Engineer: The target is the ferrous iron transporter FeoA-like domain-containing protein from Verrucomicrobiaceae: MSNLALHLERDSALTLSQASTGCDFQIRAVDGPACRQLRDIGFCEQMRVRKLTNGRNMLCTVCGTRLALSKDLADQIQVIPA

The starting antibody Fv is: VH: QVQLVQSGPEVKKPGTSMKISCKASGFPITELSIQWVRQARGQRLEWIGWIEIGSGETNYAQKFQERVTITRDMSTSTAYMELSSLRSEDTAVYYCAAEADALYDRDYWGQGTLVTVSS VL: DIQMTQSPSSLSASVGDRVTITCRASQSVLSSINWYQQKPGRAPKLLIYANSKLESGVPSRFSGSGSGTDFTLTISSLQPEDFATYYCQQVFVFPMTFGQGTKLEIK

Here is the predicted structure of the unmutated complex.
């Protein structure tokens, strides 16, 4: 528990596509060609995200909304365990 | 080697229900999402609903919300779609389609099930 | 619900032609678009996912482009086996709606 909460280092962050389903994560960074668009729909630094499914289209919950992201989009979102 | 096999064609009377099975073989179903889609003759593909197999969570298109139930049986690797209060307009080919998890990186469709609702 | 509108509804073309089919979403779906080919009596076949990524085994003459609300499927040099109906599907939010289809016929 505490080890996951203490890992605030960007170097150890996962992408959302690498994140485990069913776990809560915090967004560390959004970097890439779609970053502005991703932030506009709720993928902002410090926001909580929960990944629901794997696959080509990864269903996730952010800001109370369920959205599907392609792997290319999910790879632009860096997360850490919440 | 991975495939989805659907139950055979059905002929139904208006006002009854139908239930289609969709059995996955060649991979574990527990990490899949299954969408259900239908197509009337000469018409567009119509999304009906979806299930995440591991949790059993569902989402239905509003048009079908009051009449459709999507379920699964993890012990038999089978998803089901039931549509009640059938009408002639429900005559269509019904498909299940799965998105494999990232390790498989493929999209799979069942062969389709013709459901005919008449007289 | 997000409406997906394809253009044209049908077109005729000859083998060797370059063909483009467009799909417009009523609101942004980012890059969450699939393209399918369907032949009569068959299930749809995925061609393109995530807007521009080719499904395994799909010939490189197929390509997808666009973003946000406007998307294009291109076939660079038509082959006889490409005469079929093509559908876009947004896979961004529920319900994951399809376009009405584009029937591609031999001229």
């Amino acid at each position: 528990m505490s080890n996951l909460a203490l890992h605030l280092e960007r170097d150890s962050a996962l992408t959302l596509s690498q994140a485990s389903t069913g776990c809560d994560f915090q967004i560390r960074a959004v970097d890439g060609p779609a970053c502005r668009q991703l932030r506009d729909i709720g993928f902002c630094e410090q926001m909580r995200v929960r990944k629901l499914t794997n696959g080509r289209n990864m269903l996730c919950t952010v800001c109370g909304t369920r959205l599907a992201l392609s792997k290319d989009l999910a790879d632009q979102i860096q997360v850490i365990p919440a | 080697q991975v495939q989805l096999v659907q139950s055979g064609p059905e002929v139904k009377k208006p006002g009854t229900s139908m239930k289609i099975s969709c059995k996955a073989s060649g991979f574990p179903i527990t990490e899949l999402s299954i969408q259900w889609v239908r197509q009337a003759r000469g018409q567009r593909l119509e999304w009906i609903g979806w299930i995440e197999i591991g949790s059993g969570e569902t989402n239905y298109a509003q048009k079908f919300q009051e009449r459709v139930t999507i379920t699964r049986d993890m012990s038999t690797s089978t998803a089901y779609m039931e549509l009640s209060s059938l009408r002639s307009e429900d005559t269509a080919v019904y498909y299940c389609a799965a998105e494999a998890d990232a390790l498989y990186d493929r999209d799979y469709w069942g062969q389709g099930t013709l459901v005919t609702v008449s007289s | 619900d997000i409406q997906m509108t394809q253009s044209p509804s049908s077109l005729s073309a000859s083998v060797g032609d370059r063909v483009t089919i467009t799909c417009r979403a009523s609101q942004s779906v980012l890059s969450s678009i699939n393209w399918y080919q369907q032949k009569p009596g068959r299930a749809p076949k995925l061609l393109i996912y995530a807007n521009s990524k080719l499904e395994s085994g799909v010939p490189s003459r197929f390509s997808g482009s666009g973003s946000g609300t406007d998307f294009t499927l291109t076939i660079s040099s038509l082959q006889p086996e490409d005469f079929a109906t093509y559908y876009c599907q947004q896979v961004f939010v529920f319900p994951m709606t399809f376009g009405q289809g584009t029937k591609l016929e031999i001229k």

Analyst: All the structures and binding effects discussed here are predicted by computation, not measured.

Engineer: With each chain numbered sequentially, the first step changes heavy-chain Asp105 to Tyr and light-chain Tyr49 to His. What happens?

Analyst: Computed binding goes down, so the start remains the running best. Both original residues engage target Arg56: Asp105, in CDR-H3, through a salt bridge and a backbone hydrogen bond, and framework Tyr49 through packing. The variant has no reliable modelled pose, and neither substitution can be blamed individually.

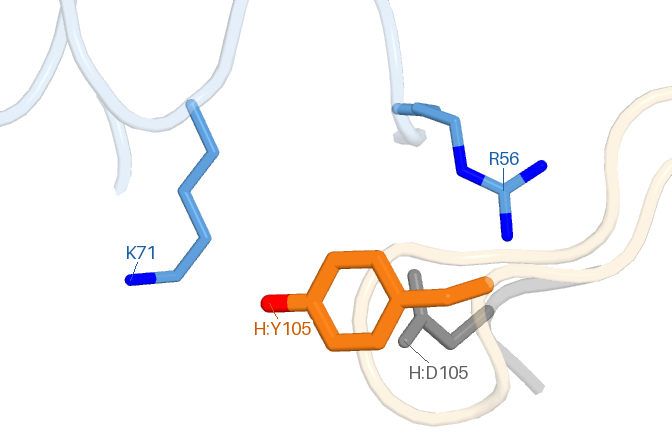
Heavy-chain Asp105 to Tyr near target Arg56 and Lys71, with the old side chain gray, the new one orange and target residues blue. Only one of the repeated predictions is pictured each time, with dashes for its possible hydrogen bonds; a bond that most other predictions lack is treated as absent in the text.

Engineer: What about heavy-chain Glu52 to Asp, in CDR-H2?

Analyst: Predicted binding is about the same, and Glu52 stays. Either acid rests against target Thr53, so the extra side-chain length appears dispensable.

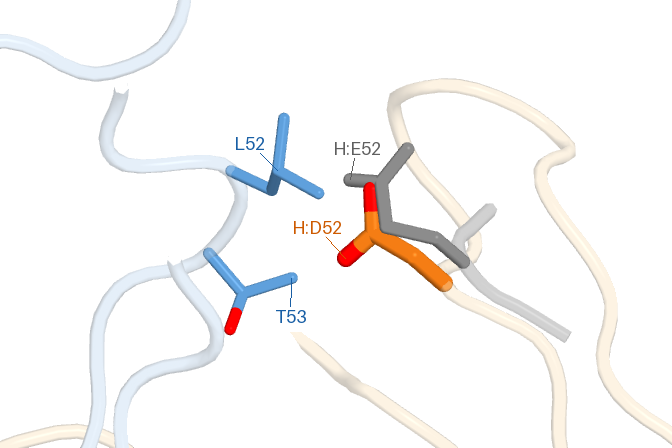
Heavy-chain Glu52 to Asp beside target Leu52 and Thr53.

Engineer: And heavy-chain Asp107 to Trp with light-chain Met96 to Tyr?

Analyst: The pair is predicted to weaken binding and is dropped. Asp107, in CDR-H3, only grazes target Arg56, as Met96, in CDR-L3, does target Ala68. Added bulk or the lost negative charge could be responsible, but the new complex is too uncertain to tell.

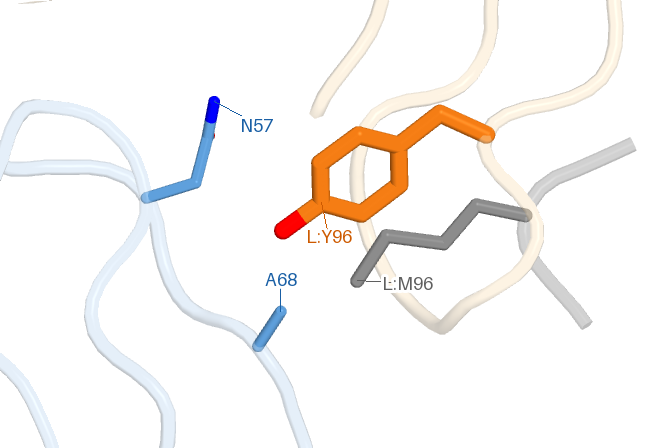
Light-chain Met96 to Tyr near target Asn57 and Ala68.

Engineer: How does light-chain Phe92 to Leu fare, in CDR-L3?

Analyst: Computed binding goes up sharply, making this the running best. Leucine keeps the backbone-to-backbone hydrogen bond with target Ala68 but lacks the ring's packing against target Ile41 and Leu67. The contacts don't explain the gain, though a smaller hydrophobic side chain may let the backbones pair more comfortably.

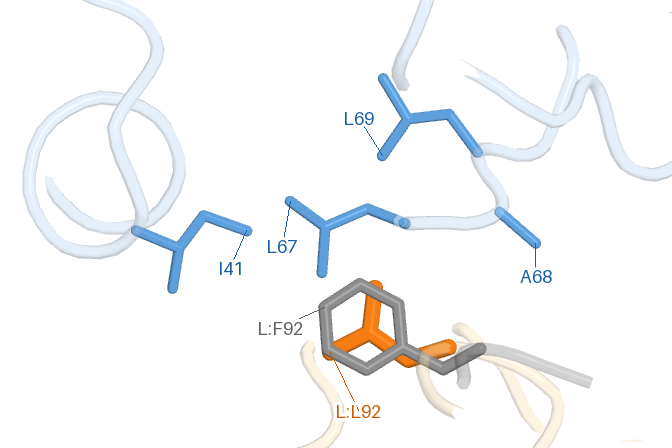
Light-chain Phe92 to Leu among target Ile41, Leu67, Ala68 and Leu69.

Engineer: What does heavy-chain Asp105 to Trp do?

Analyst: It is predicted to bind far worse, so Asp105 remains. No dependable pose emerges, but a large neutral ring cannot replace the salt bridge to target Arg56. The position seems to suit a small acid.

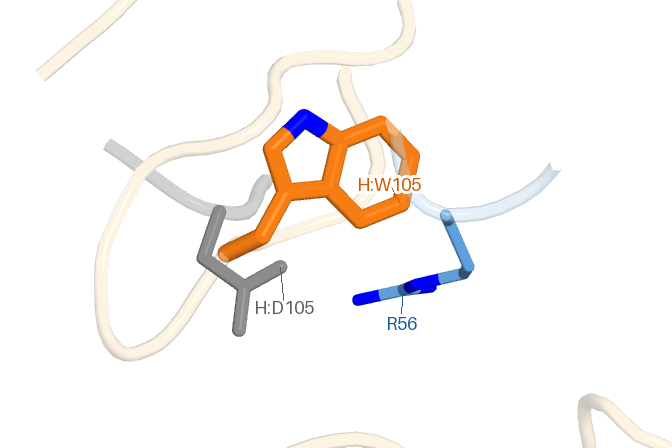
Heavy-chain Asp105 to Trp beside target Arg56.

Engineer: Suppose the step is heavy-chain Asp105 to Val plus light-chain Val91 to Ile?

Analyst: Computed binding goes down steeply, and both are discarded. Valine at 105 removes a charge partner of target Arg56, while isoleucine enlarges a CDR-L3 residue that sat against target Asn57. The new contacts are uncertain. Every variant lacking Asp105 has lost ground, so this says little about Ile91 itself.

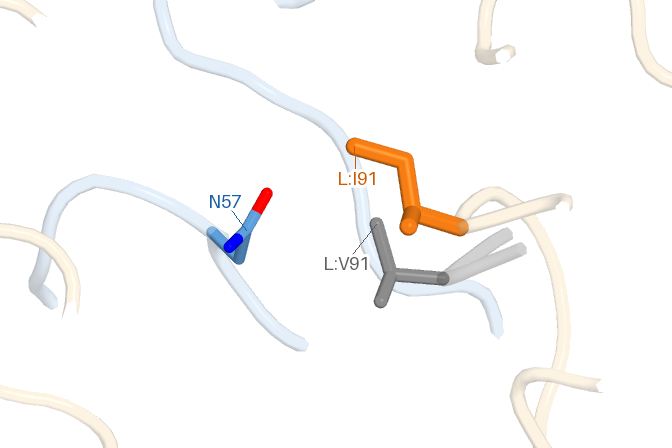
Light-chain Val91 to Ile beside target Asn57.

Engineer: Next is heavy-chain Trp50 to His with light-chain Tyr49 to Phe.

Analyst: Predicted binding hardly moves, and neither is kept. In CDR-H2, Trp50 lies against target Leu59, which the smaller histidine scarcely reaches. Phe49 still packs against target Arg56, suggesting that this contact needs no hydroxyl.

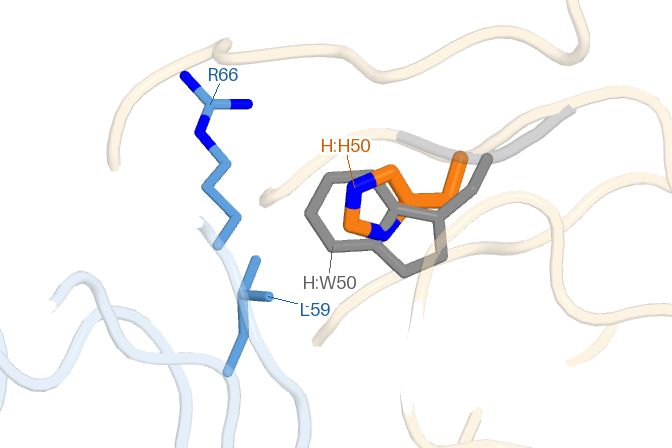
Heavy-chain Trp50 to His near target Leu59 and Arg66.

Engineer: And light-chain Phe94 to Tyr, in CDR-L3?

Analyst: That is predicted to weaken binding, so Phe94 stays. Both rings lie against target Leu59, leaving no clear explanation in the contacts. A polar hydroxyl may be costly beside that hydrophobic surface.

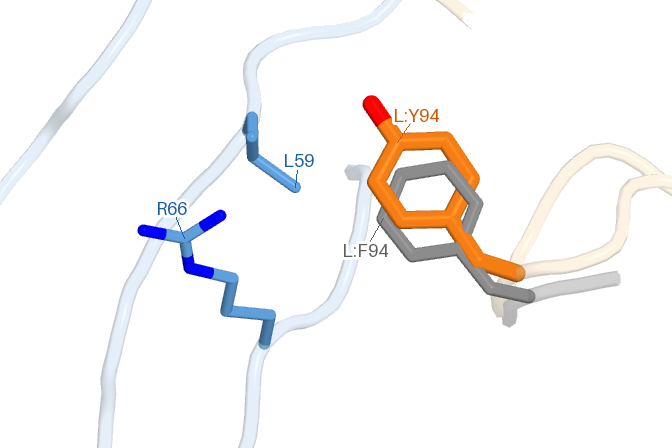
Light-chain Phe94 to Tyr near target Leu59 and Arg66.

Engineer: What comes of light-chain Glu55 to Tyr, in CDR-L2?

Analyst: Computed binding goes down a long way, and the running best stands. Glu55 forms another salt bridge to target Arg56, which tyrosine cannot supply. The variant cannot be placed with confidence, but losing that charge is a plausible cause.

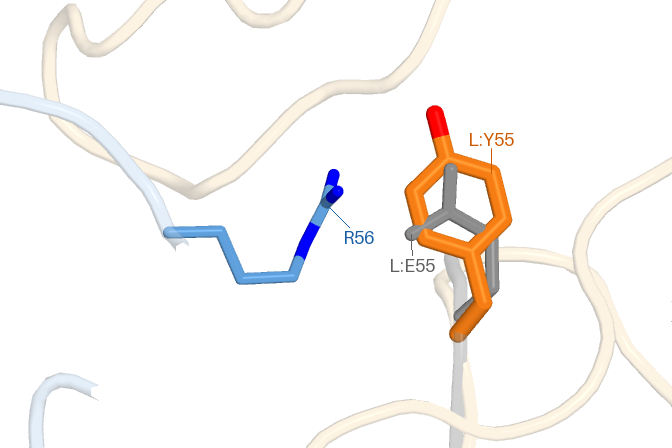
Light-chain Glu55 to Tyr beside target Arg56.

Engineer: How about two light-chain substitutions, Leu30 to Ile and Lys53 to Arg?

Analyst: Together they are predicted to strengthen binding greatly, and both join the running best. In CDR-L1, Ile30 keeps leucine's contacts with target helix residues Gln37, Leu38 and Leu73, but not Ile41. In CDR-L2, Arg53 retains the salt bridge to target Asp72 without lysine's packing there. Heavy-chain Trp50 also stops packing against target Leu59. These losses don't account for the gain, and neither substitution can be credited alone.

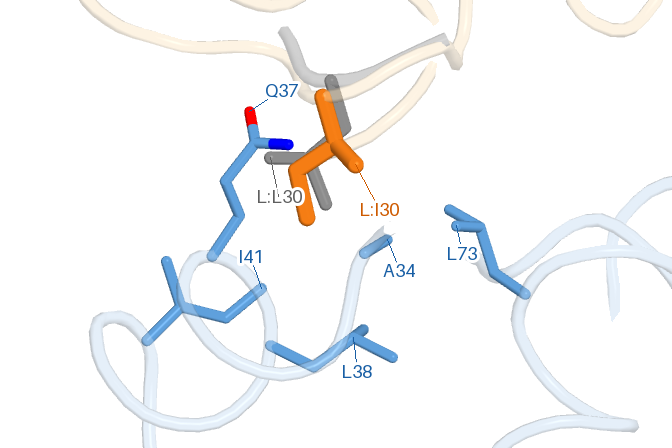
Light-chain Leu30 to Ile among target Ala34, Gln37, Leu38, Ile41 and Leu73.

Engineer: What about light-chain Val93 to Ser, in CDR-L3?

Analyst: Computed binding is essentially level, and Val93 is retained. Valine packs against target Leu67, whereas serine just brushes it and target Arg66. That packing apparently contributes little.

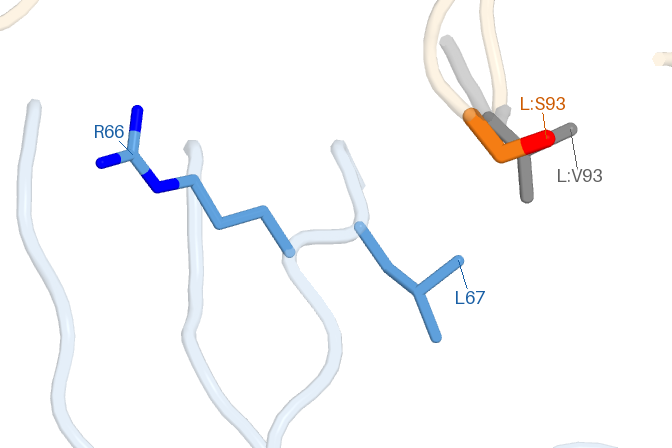
Light-chain Val93 to Ser near target Arg66 and Leu67.

Engineer: This step changes heavy-chain Glu52 to Asp, Gly56 to Asp, Thr58 to Ile and Asp107 to Glu. What is the result?

Analyst: The design is predicted to bind better and becomes the running best. Asp52 stays against target Thr53 but gives up target Leu59. Before and after, position 56 has no stable contact, while 58 and 107 only skim target Arg66 and Arg56, respectively.

More shifts elsewhere. Heavy-chain Trp50 and Glu57 gain packing against target Leu59, and light-chain Arg53 against target Asp72. Light-chain Val93 and Phe94 lose their packing against target Leu67 and Arg66, respectively. The benefit may come from the interface resettling, with no single substitution shown to cause it.

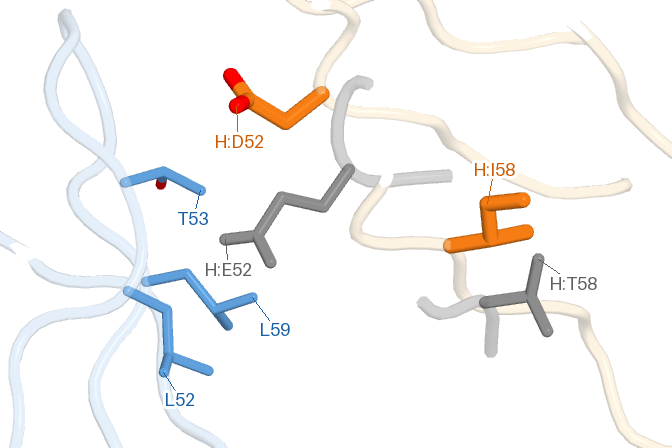
Heavy-chain Glu52 to Asp and Thr58 to Ile, with target Leu52, Thr53 and Leu59.

Engineer: And heavy-chain Asp52 to Asn and Asn59 to Tyr, with light-chain Ile30 to Leu and Val91 to Pro?

Analyst: Computed binding goes down sharply, so none is carried forward. Asn52 still meets target Thr53, Leu30 regains target Ile41, and Pro91 sits against target Asn57, which valine only grazed. Tyr59, in CDR-H2, trades a hydrogen bond to target Arg66 for packing against it and target Leu59.

Heavy-chain Glu57 moves from target Leu59 to Leu52 and loses its salt bridge with target Arg66. Target Arg56 loses its bridge to heavy-chain Asp105, though it gains a backbone hydrogen bond from heavy-chain Tyr104. Perhaps the added packing cannot repay the lost polar pairings, but the individual effects are unresolved.

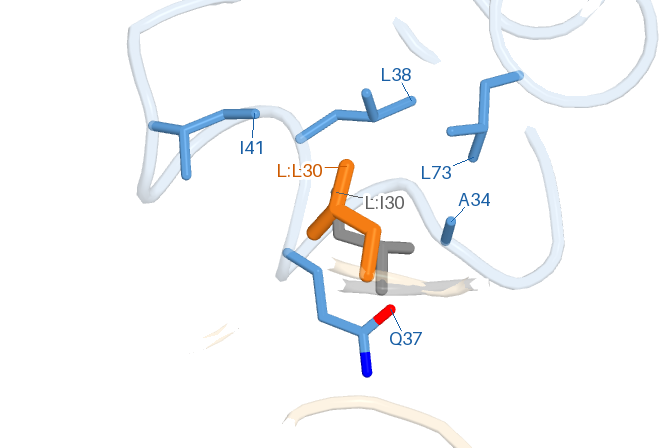
Light-chain Ile30 to Leu among target Ala34, Gln37, Leu38, Ile41 and Leu73.

Engineer: What does heavy-chain Glu107 to Arg do?

Analyst: It is predicted to weaken binding severely, and Glu107 stays. Both side chains make only glancing contact with target Arg56, and arginine also brushes target Asn57. Charges act over a distance, so repulsion from Arg56 is a likely reason.

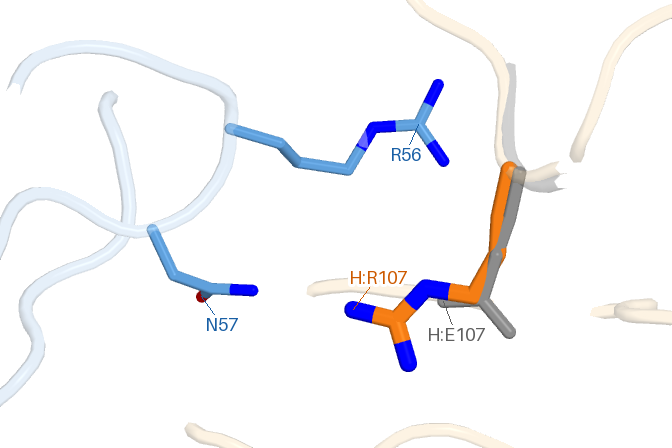
Heavy-chain Glu107 to Arg near target Arg56 and Asn57.

Engineer: And heavy-chain Thr30 to Ser, in CDR-H1?

Analyst: There is no real change in predicted binding, so Thr30 remains. That fits a position where neither residue makes lasting contact with the target.

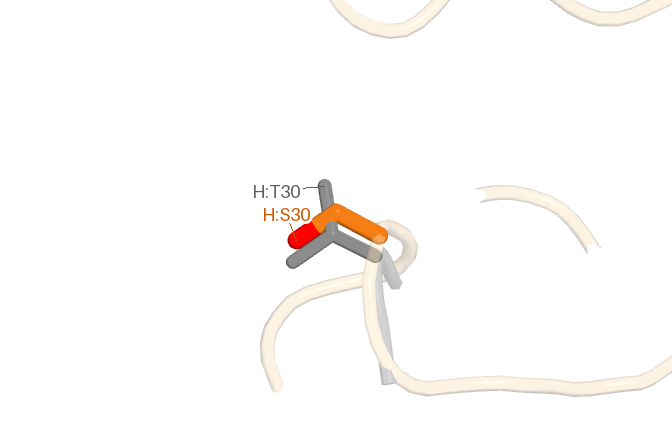
Heavy-chain Thr30 to Ser, with no target residue close enough to draw.

Engineer: How does light-chain Val93 to Ser fare on the current running best?

Analyst: Computed binding holds roughly steady, and serine is not adopted. Both residues now only skim target Arg66 and Leu67. The salt bridge between heavy-chain Asp105 and target Arg56 also disappears, so the earlier losses at 105 may involve shape or overall charge beyond that one bridge.

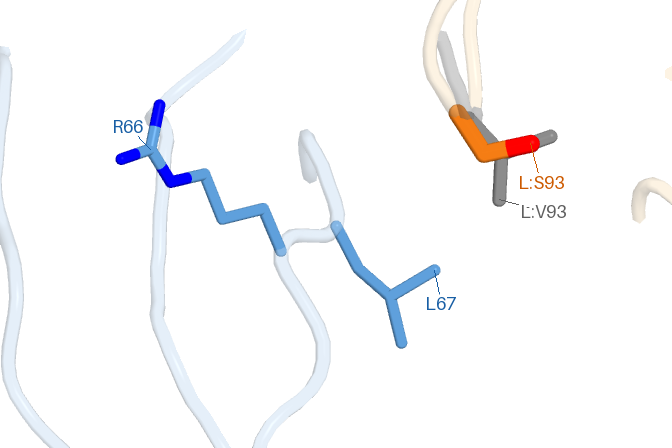
Light-chain Val93 to Ser beside target Arg66 and Leu67.

Engineer: Which design comes out best overall?

Analyst: It carries light-chain Leu30 to Ile, Lys53 to Arg and Phe92 to Leu, plus heavy-chain Glu52 to Asp, Gly56 to Asp, Thr58 to Ile and Asp107 to Glu. It is predicted to bind far better than the start, with a confidently modelled interface.

Its sequence is: VH: QVQLVQSGPEVKKPGTSMKISCKASGFPITELSIQWVRQARGQRLEWIGWIDIGSDEINYAQKFQERVTITRDMSTSTAYMELSSLRSEDTAVYYCAAEADALYDREYWGQGTLVTVSS VL: DIQMTQSPSSLSASVGDRVTITCRASQSVISSINWYQQKPGRAPKLLIYANSRLESGVPSRFSGSGSGTDFTLTISSLQPEDFATYYCQQVLVFPMTFGQGTKLEIK

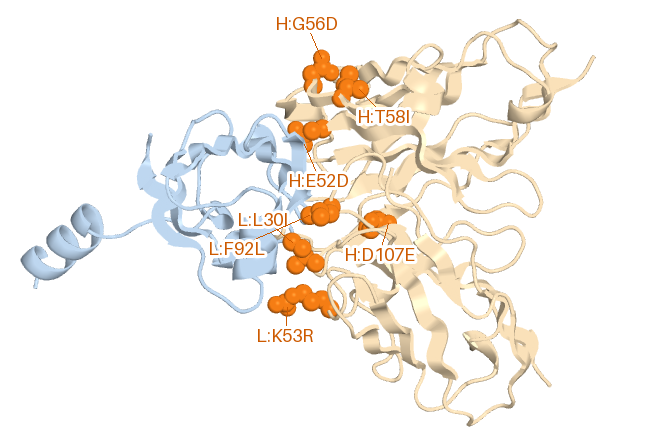
The whole final complex, with the target pale blue, the binder pale orange and side chains that differ from the start as orange spheres.

Engineer: So what does this target want from a binder?

Analyst: The predictions favor acids around target Arg56, at heavy-chain 105 and 107 and light-chain 55, with an aromatic ring at light-chain 49. Target Arg66 pairs with heavy-chain Glu57 and Asn59, and target Asp72 with a positive side chain at light-chain 53.

On the hydrophobic surfaces, they favor light-chain Leu92, whose backbone bonds to target Ala68, and light-chain Phe94 against target Leu59. Light-chain Ile30 covers the target's helices, though its advantage appears only alongside Arg53. Heavy-chain 30 and light-chain 93 tolerate serine, and heavy-chain 52 takes either acid.

The predictions argue against tyrosine at light-chain 94, against returning to phenylalanine at light-chain 92 and, most consistently, against replacing the acids around target Arg56 with hydrophobic, aromatic or positive side chains.